Researcher: The target is a lemur Inhibitor of growth protein N-terminal histone-binding domain-containing protein, with the sequence MLYLEDYLEMIEQLPMDLRDRFTEMREMDLQVQNAMDQLEQRVSEFFMNAKKNKPEWREEQMASIKKDYYKALEDADEKVQLANQIYDLALYSRKHFVKDMA

The starting binder, an 81-residue minibinder, is MSLEERVEKKLKKLLKKAKKSGSSKKAVRRLEAIINLQFKVIPKFLEKVPKYRDSGGSSKAFSEAEASFDEILEEKNKIIN

Here is the predicted structure of the unmutated complex.
Amino acid sequence: MLYLEDYLEMIEQLPMDLRDRFTEMREMDLQVQNAMDQLEQRVSEFFMNAKKNKPEWREEQMASIKKDYYKALEDADEKVQLANQIYDLALYSRKHFVKDMA
Amino acid sequence: MSLEERVEKKLKKLLKKAKKSGSSKKAVRRLEAIINLQFKVIPKFLEKVPKYRDSGGSSKAFSEAEASFDEILEEKNKIIN
Repeated sequence: MLYLEDYLEMIEQLPMDLRDRFTEMREMDLQVQNAMDQLEQRVSEFFMNAKKNKPEWREEQMASIKKDYYKALEDADEKVQLANQIYDLALYSRKHFVKDMA
Repeated sequence: MSLEERVEKKLKKLLKKAKKSGSSKKAVRRLEAIINLQFKVIPKFLEKVPKYRDSGGSSKAFSEAEASFDEILEEKNKIIN
């Protein structure tokens, strides 16, 4: 940190970047929670209705449930990546400041 | 003593000197905010984000991380304004 102006620009920008990533991360959490709630209902309905329906229906429902499950996993993974990006941004900013002020 | 601890101690000495020498209120407030942001608020945020990440979406862990982010915003505003 040799220049106050450079520090001020970085500190001004940091909260804007973090806010956008926090908002996206919360949206991913809500999407995952909603998807898992829906999956629980779909799995329950599948077992309640499995004997009443044709084998084609059972295969189709299992494929659809599996697809929804992997989508929820993708969203959860994206949230983890966003959290790591937030962590790295804040960590880098602080380490840079400490090194410059030494 | 770590590099972080040495820098914190150095900056706190500068703050005491600025207060005793009658530096402007804005300069003193800005230095206080920088010290608080870098050595208290950001380290707290760095603890809260992994806890939320690992919680699987805990509302409590999210609220704690969000509160620590709001503290970053508060200190940034003191530094900028």

Where do they meet?

Modeller: The binder's three helices cover a helical, largely hydrophobic site. Helix 1 lies against target Phe97, Val98 and Met101, helix 2 runs past target Arg94, Ala90 and Tyr87 to Asp29, and helix 3 follows the target from Leu8 to Arg26. Every structure and outcome here is computed, and none is measured.

Researcher: What does the first step, p.Phe39Leu + p.Phe45Tyr, do to the binder?

Modeller: It brings a large predicted loss. Leu39 lacks the old ring's steady contact with target Phe97. Tyr45 keeps target Leu18 and Phe22 but loses Ile86 and Ala90, and the pose shifts. A hydroxyl may suit that nonpolar pocket poorly, though either mutation could be responsible.

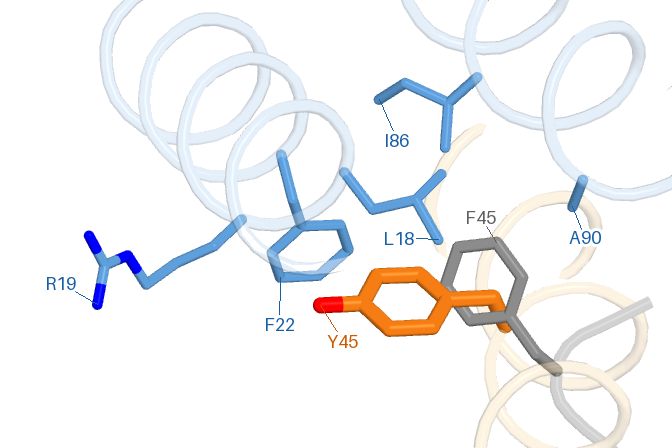
The p.Phe45Tyr site with target Leu18, Phe22, Ile86 and Ala90; in close-ups the old side chain is gray, the new one orange and the target blue. Each close-up shows one of several predicted models, with close polar atoms joined by dashes; a bond that most other predictions lack is treated as absent in the text.

Researcher: And p.Phe39Tyr?

Modeller: Predicted affinity is lower. Phe39 rests against target Phe97, whereas Tyr39 only grazes Arg94, Phe97 and Val98. The added hydroxyl seems to unseat the ring.

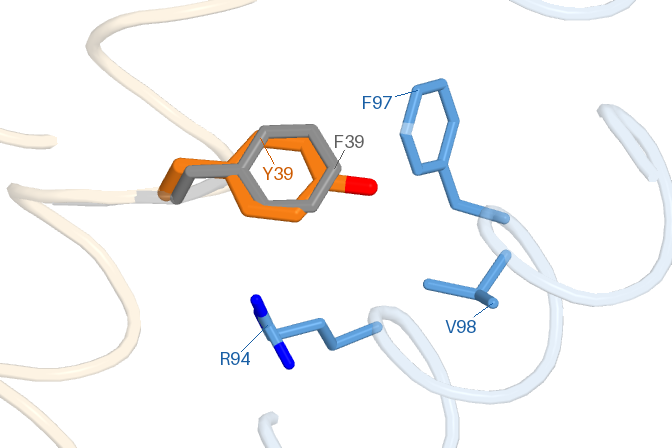
Mutation p.Phe39Tyr with target Arg94, Phe97 and Val98.

Researcher: What about p.Glu4Arg, in helix 1?

Modeller: It is predicted to weaken binding greatly. Both side chains touch target Val98, but arginine puts a positive charge near target Arg94, so repulsion is a likely cause. Binder Gln38 also loses its backbone hydrogen bond with Arg94.

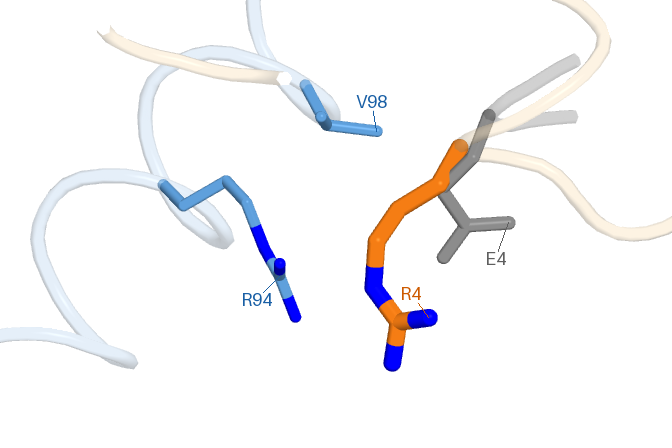
Mutation p.Glu4Arg with target Arg94 and Val98.

Researcher: How does p.Glu4Trp + p.Tyr52His + p.Ile80Thr fare?

Modeller: It underperforms in silico. Trp4 adds target Arg94 and Lys95 to the Val98 contact, but gives up a negative charge beside those basic residues. His52 keeps the hydrogen bond to target Asp29 and touches Met25, yet no longer packs against Asp29 or Lys79. The smaller, polar Thr80 lets go of target Leu8. Their effects cannot be separated.

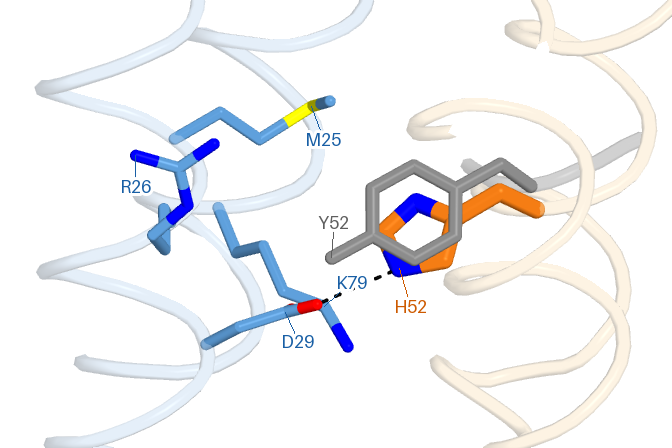
Mutation p.Tyr52His with target Met25, Arg26, Asp29 and Lys79.

Researcher: And p.Ile34Tyr + p.Gln38Trp, in helix 2?

Modeller: The pair is predicted to destabilize the complex. Tyr34 trades target Tyr7 and Phe97 for Leu8, Ile11 and Gln13, with a hydrogen bond to the Leu8 backbone. Trp38 spreads onto target Gln13, Leu14 and Ser93 but drops the hydrogen bond to Tyr7. Farther away, binder Phe45 loses target Leu18, so the added bulk may disturb the overall fit.

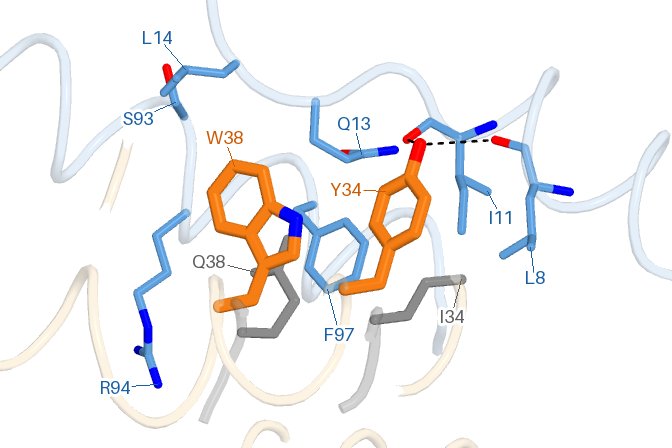
Mutations p.Ile34Tyr + p.Gln38Trp with target Leu8, Ile11, Gln13, Arg94 and Phe97.

Researcher: What comes of p.Leu11Lys + p.Leu73Ile?

Modeller: A large predicted loss, with no reliable placement of the binder. In the parent sequence, Leu11 touches target Phe97 and Leu73 touches target Pro15. Lysine brings charge to a greasy contact and isoleucine is less comfortable in a helix, but both explanations are conjecture.

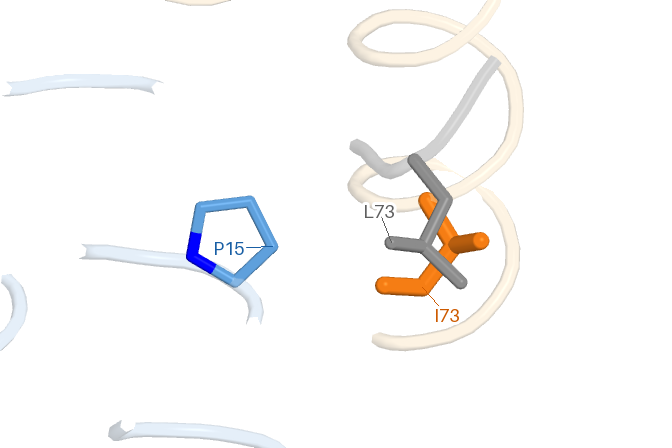
Mutation p.Leu73Ile with target Pro15.

Researcher: How about p.Leu3Ile + p.Phe45Lys + p.Lys76Glu?

Modeller: Predicted affinity is far lower, and the pose is uncertain. Originally Leu3 covers target Val98 and Ala102, Phe45 fills its nonpolar pocket, and Lys76 lies along target Ile11, Glu12 and Pro15. Burying lysine, or setting glutamate beside Glu12, could each be costly.

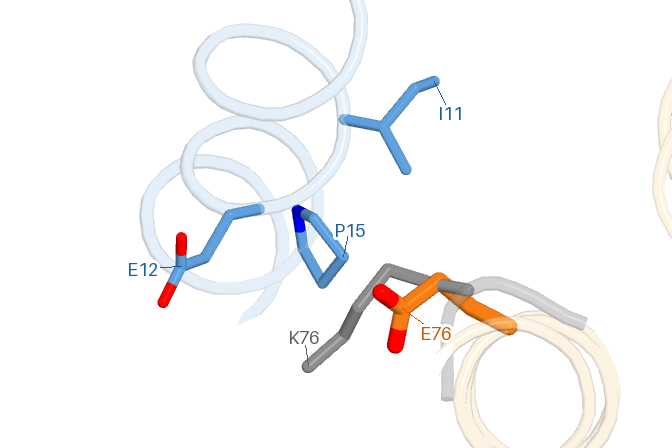
Mutation p.Lys76Glu, laid onto the parent's pose, with target Ile11, Glu12 and Pro15.

Researcher: And p.Ile42Gln + p.Phe62Asp + p.Ile80His?

Modeller: This underperforms badly in silico, leaving no trustworthy pose. The original residues meet target Arg94, the Phe22 and Arg26 pair, and Leu8, respectively. All three become polar, which plausibly removes too much hydrophobic surface.

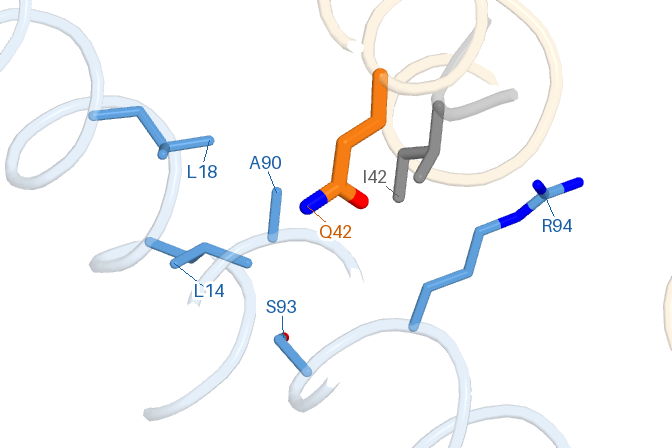
Mutation p.Ile42Gln with target Leu14, Leu18, Ala90, Ser93 and Arg94.

Researcher: What does p.Glu4Tyr + p.Lys10Tyr give?

Modeller: A predicted loss. Tyr4 keeps target Val98 and reaches Arg94, while Tyr10 makes no lasting contact where lysine donates a hydrogen bond to the target Met101 backbone. Losing that bond or the charge of Glu4 may outweigh the new packing.

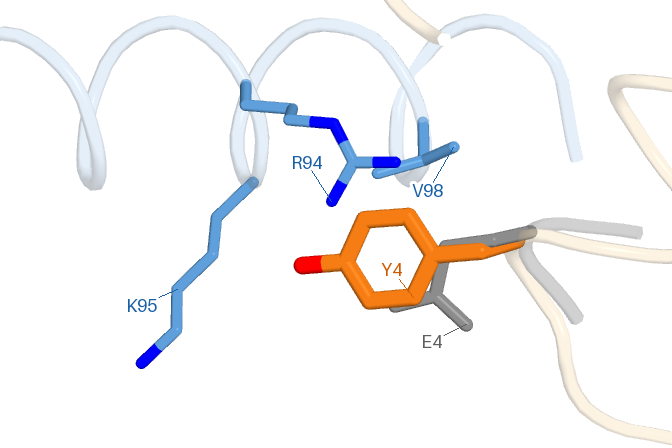
Mutation p.Glu4Tyr with target Arg94, Lys95 and Val98.

Researcher: And p.Lys10Met + p.Phe69Trp?

Modeller: These are predicted to destabilize the complex severely, and no dependable pose emerges. Methionine's side chain cannot donate the hydrogen bond to target Met101. Tryptophan may be too big for the space Phe69 occupies among target Pro15, Leu18 and Arg19.

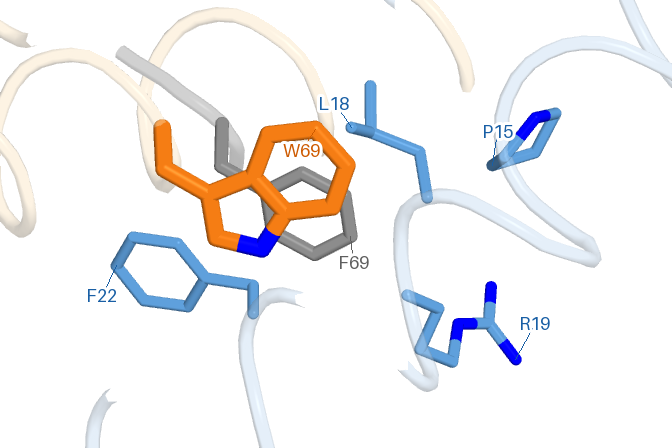
Mutation p.Phe69Trp with target Pro15, Leu18, Arg19 and Phe22.

Researcher: What happens with p.Pro43Trp + p.Tyr52Asn?

Modeller: Predicted affinity is much lower, and the binder's position is unresolved. In the parent sequence, compact Pro43 sits against target Arg94, and Tyr52 spans target Met25, Asp29 and Lys79. Tryptophan might crowd the first site, and asparagine might fall short of the second.

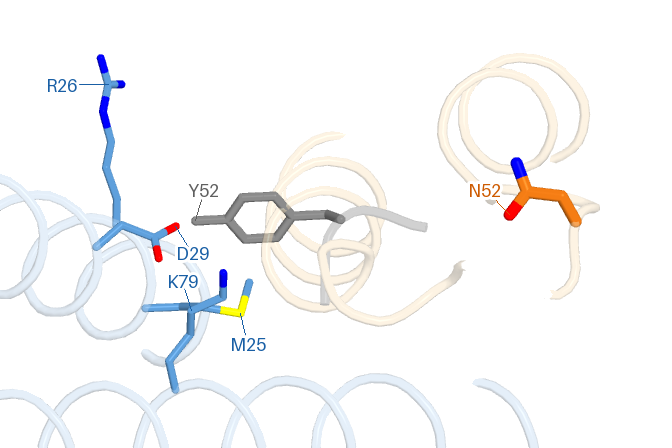
Mutation p.Tyr52Asn, laid onto the parent's pose, with target Met25, Arg26, Asp29 and Lys79.

Researcher: How does p.Phe69Tyr + p.Ile79Phe compare?

Modeller: It is predicted to weaken binding sharply. Tyr69 exchanges packing against target Pro15 for hydrogen bonds to the Pro15 and Arg19 backbones. Phe79 settles on target Leu8, which isoleucine only brushes. These contacts look reasonable and do not explain the result.

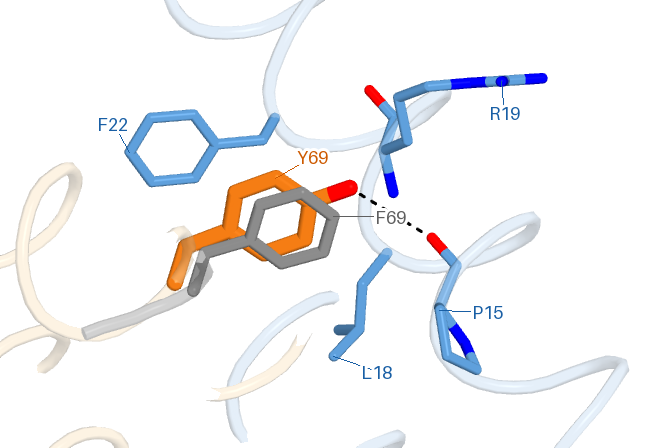
Mutation p.Phe69Tyr with target Pro15, Leu18, Arg19 and Phe22.

Researcher: And p.Phe39His?

Modeller: The predicted loss is large. His39 leaves target Phe97 and just skims Arg94. Taken with leucine and tyrosine, this suggests the position needs a ring that is wholly nonpolar.

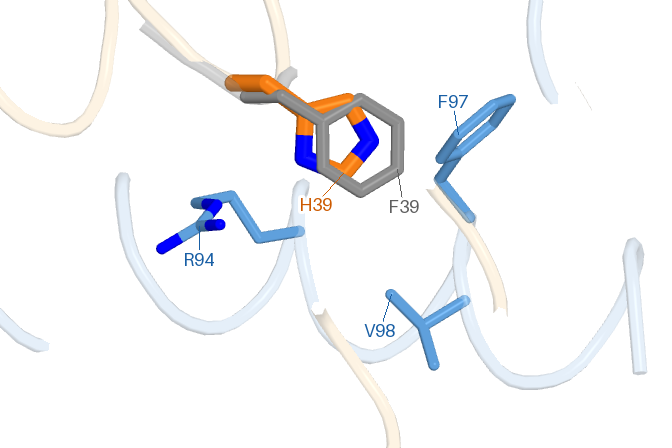
Mutation p.Phe39His with target Arg94, Phe97 and Val98.

Researcher: What about p.Phe45Ile?

Modeller: It underperforms in silico. Ile45 keeps target Leu18, Phe22 and Ala90 but misses Ile86. The pose shifts, and binder Gln38 hydrogen bonds to target Ser93 instead of Tyr7. Hydrophobicity alone seems insufficient without phenylalanine's reach.

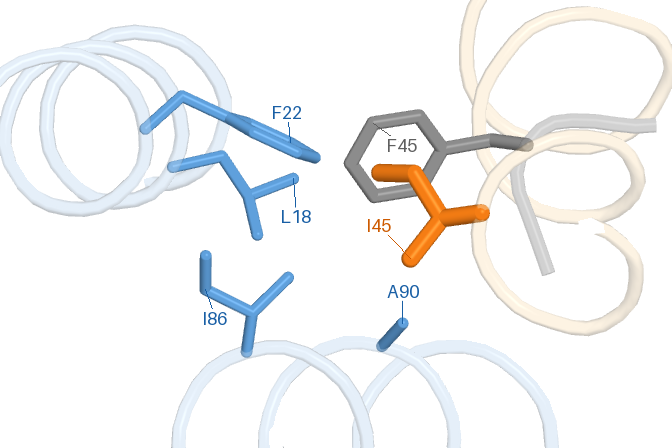
Mutation p.Phe45Ile with target Leu18, Phe22, Ile86 and Ala90.

Researcher: And p.Phe62Leu, in helix 3?

Modeller: This gives a predicted gain and becomes the parent sequence, replacing the starting binder. Leu62 retains target Phe22 and Arg26 and adds Asp29. Elsewhere, binder Leu37 picks up target Ile11, and binder Ile80 meets target Glu12. Leucine may let the helices settle more closely while preserving nonpolar cover.

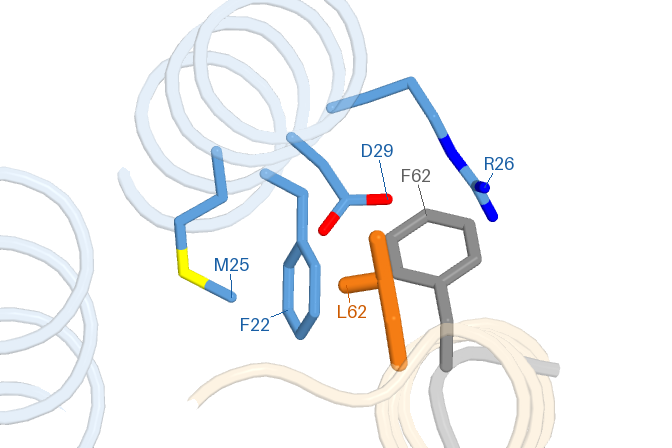
Mutation p.Phe62Leu with target Phe22, Met25, Arg26 and Asp29.

Researcher: What does p.Lys10Arg + p.Leu62Tyr do?

Modeller: It outperforms the parent sequence in silico, and both mutations carry forward. Arg10 preserves the hydrogen bond to the target Met101 backbone. Tyr62 keeps target Phe22 and Arg26 but not Asp29, and binder Glu66 loses a salt bridge to Arg26. The contacts offer no clear reason, although the result suggests leucine's smaller size is not essential.

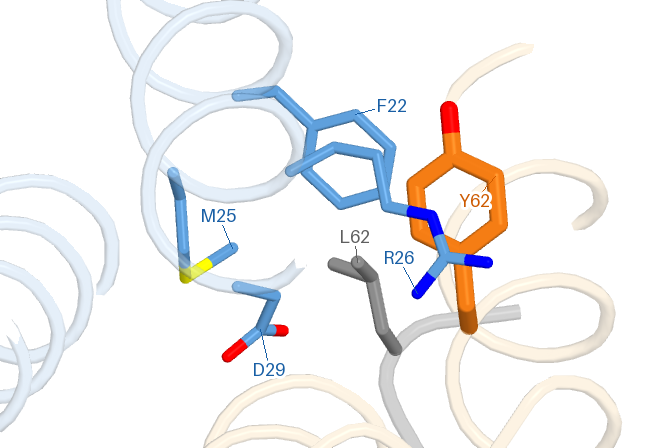
Mutation p.Leu62Tyr with target Phe22, Met25, Arg26 and Asp29.

Researcher: And p.Arg53Ile?

Modeller: Predicted affinity is lower, so Arg53 stays. Arginine lies along target Val80 and Ala83, hydrogen bonds to Asn84 and makes a backbone hydrogen bond with Lys79. Isoleucine touches only target Met25, probably lacking both the length and the donors for this spot.

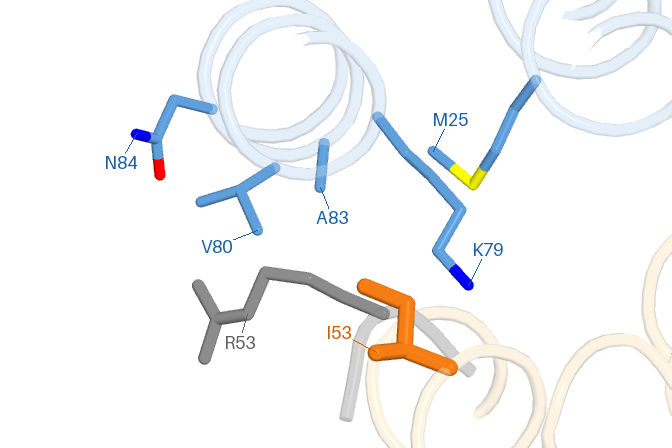
Mutation p.Arg53Ile with target Met25, Lys79, Val80, Ala83 and Asn84.

Researcher: How does p.Gln38Asn + p.Pro50Asn + p.Glu66Tyr fare?

Modeller: The combination is predicted to stabilize the complex and is kept. Asn38 maintains glutamine's hydrogen bonds with target Tyr7 and Arg94, while Asn50 and Tyr66 still touch target Tyr87 and Phe22, respectively. Binder Ile42 gains target Ala90, though binder Tyr52 loses its bond to target Asp29. Removing a helix proline or adding a ring beside Phe22 might help, but neither is isolated.

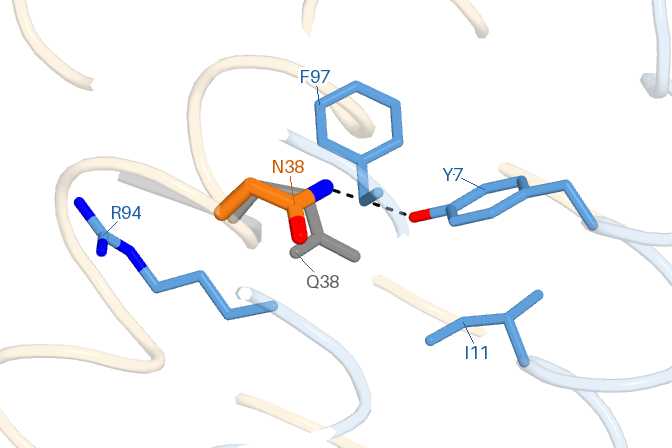
Mutation p.Gln38Asn with target Tyr7, Ile11, Arg94 and Phe97.

Researcher: Which design is best overall?

Modeller: That one, combining p.Lys10Arg + p.Gln38Asn + p.Pro50Asn + p.Phe62Tyr + p.Glu66Tyr. It shows a large predicted gain over the start, with a confidently modelled interface. Its sequence is MSLEERVEKRLKKLLKKAKKSGSSKKAVRRLEAIINLNFKVIPKFLEKVNKYRDSGGSSKAYSEAYASFDEILEEKNKIIN

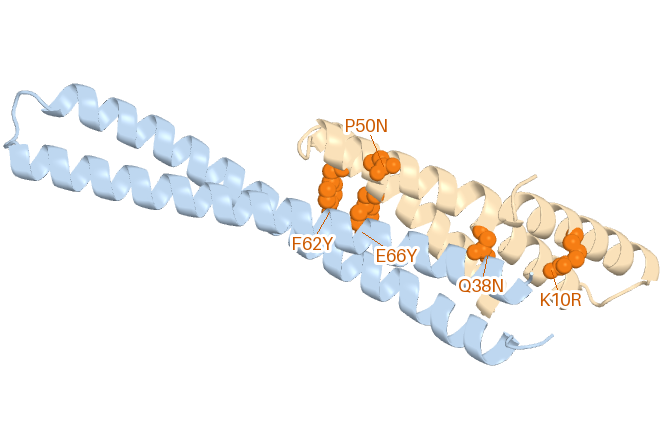
The final complex, with the target pale blue, the binder pale orange and side chains that differ from the start as orange spheres.

Researcher: What does this target want from a binder?

Modeller: The predictions favor a hydrophobic core with binder Phe45 among target Leu18, Phe22, Ile86 and Ala90, and binder Phe39 against target Phe97. Binder Ile42, Leu46 and Phe69 extend that core, though the evidence for them is less direct. Binder position 62 suits leucine or tyrosine over target Phe22 and Arg26, and in the final model Tyr62 also hydrogen bonds to the Phe22 backbone.

Around the core, they favor binder Arg53 reaching target Asn84, an amide at 38 for target Tyr7, lysine or arginine at 10 for the target Met101 backbone, and glutamate at 4 near target Arg94. They argue against positive charge at 4, replacing Phe39 or Phe45, and shortening Arg53. More tentatively, since those mutations come in groups, they discourage making hydrophobic contacts polar or adding bulk merely to touch more of the target.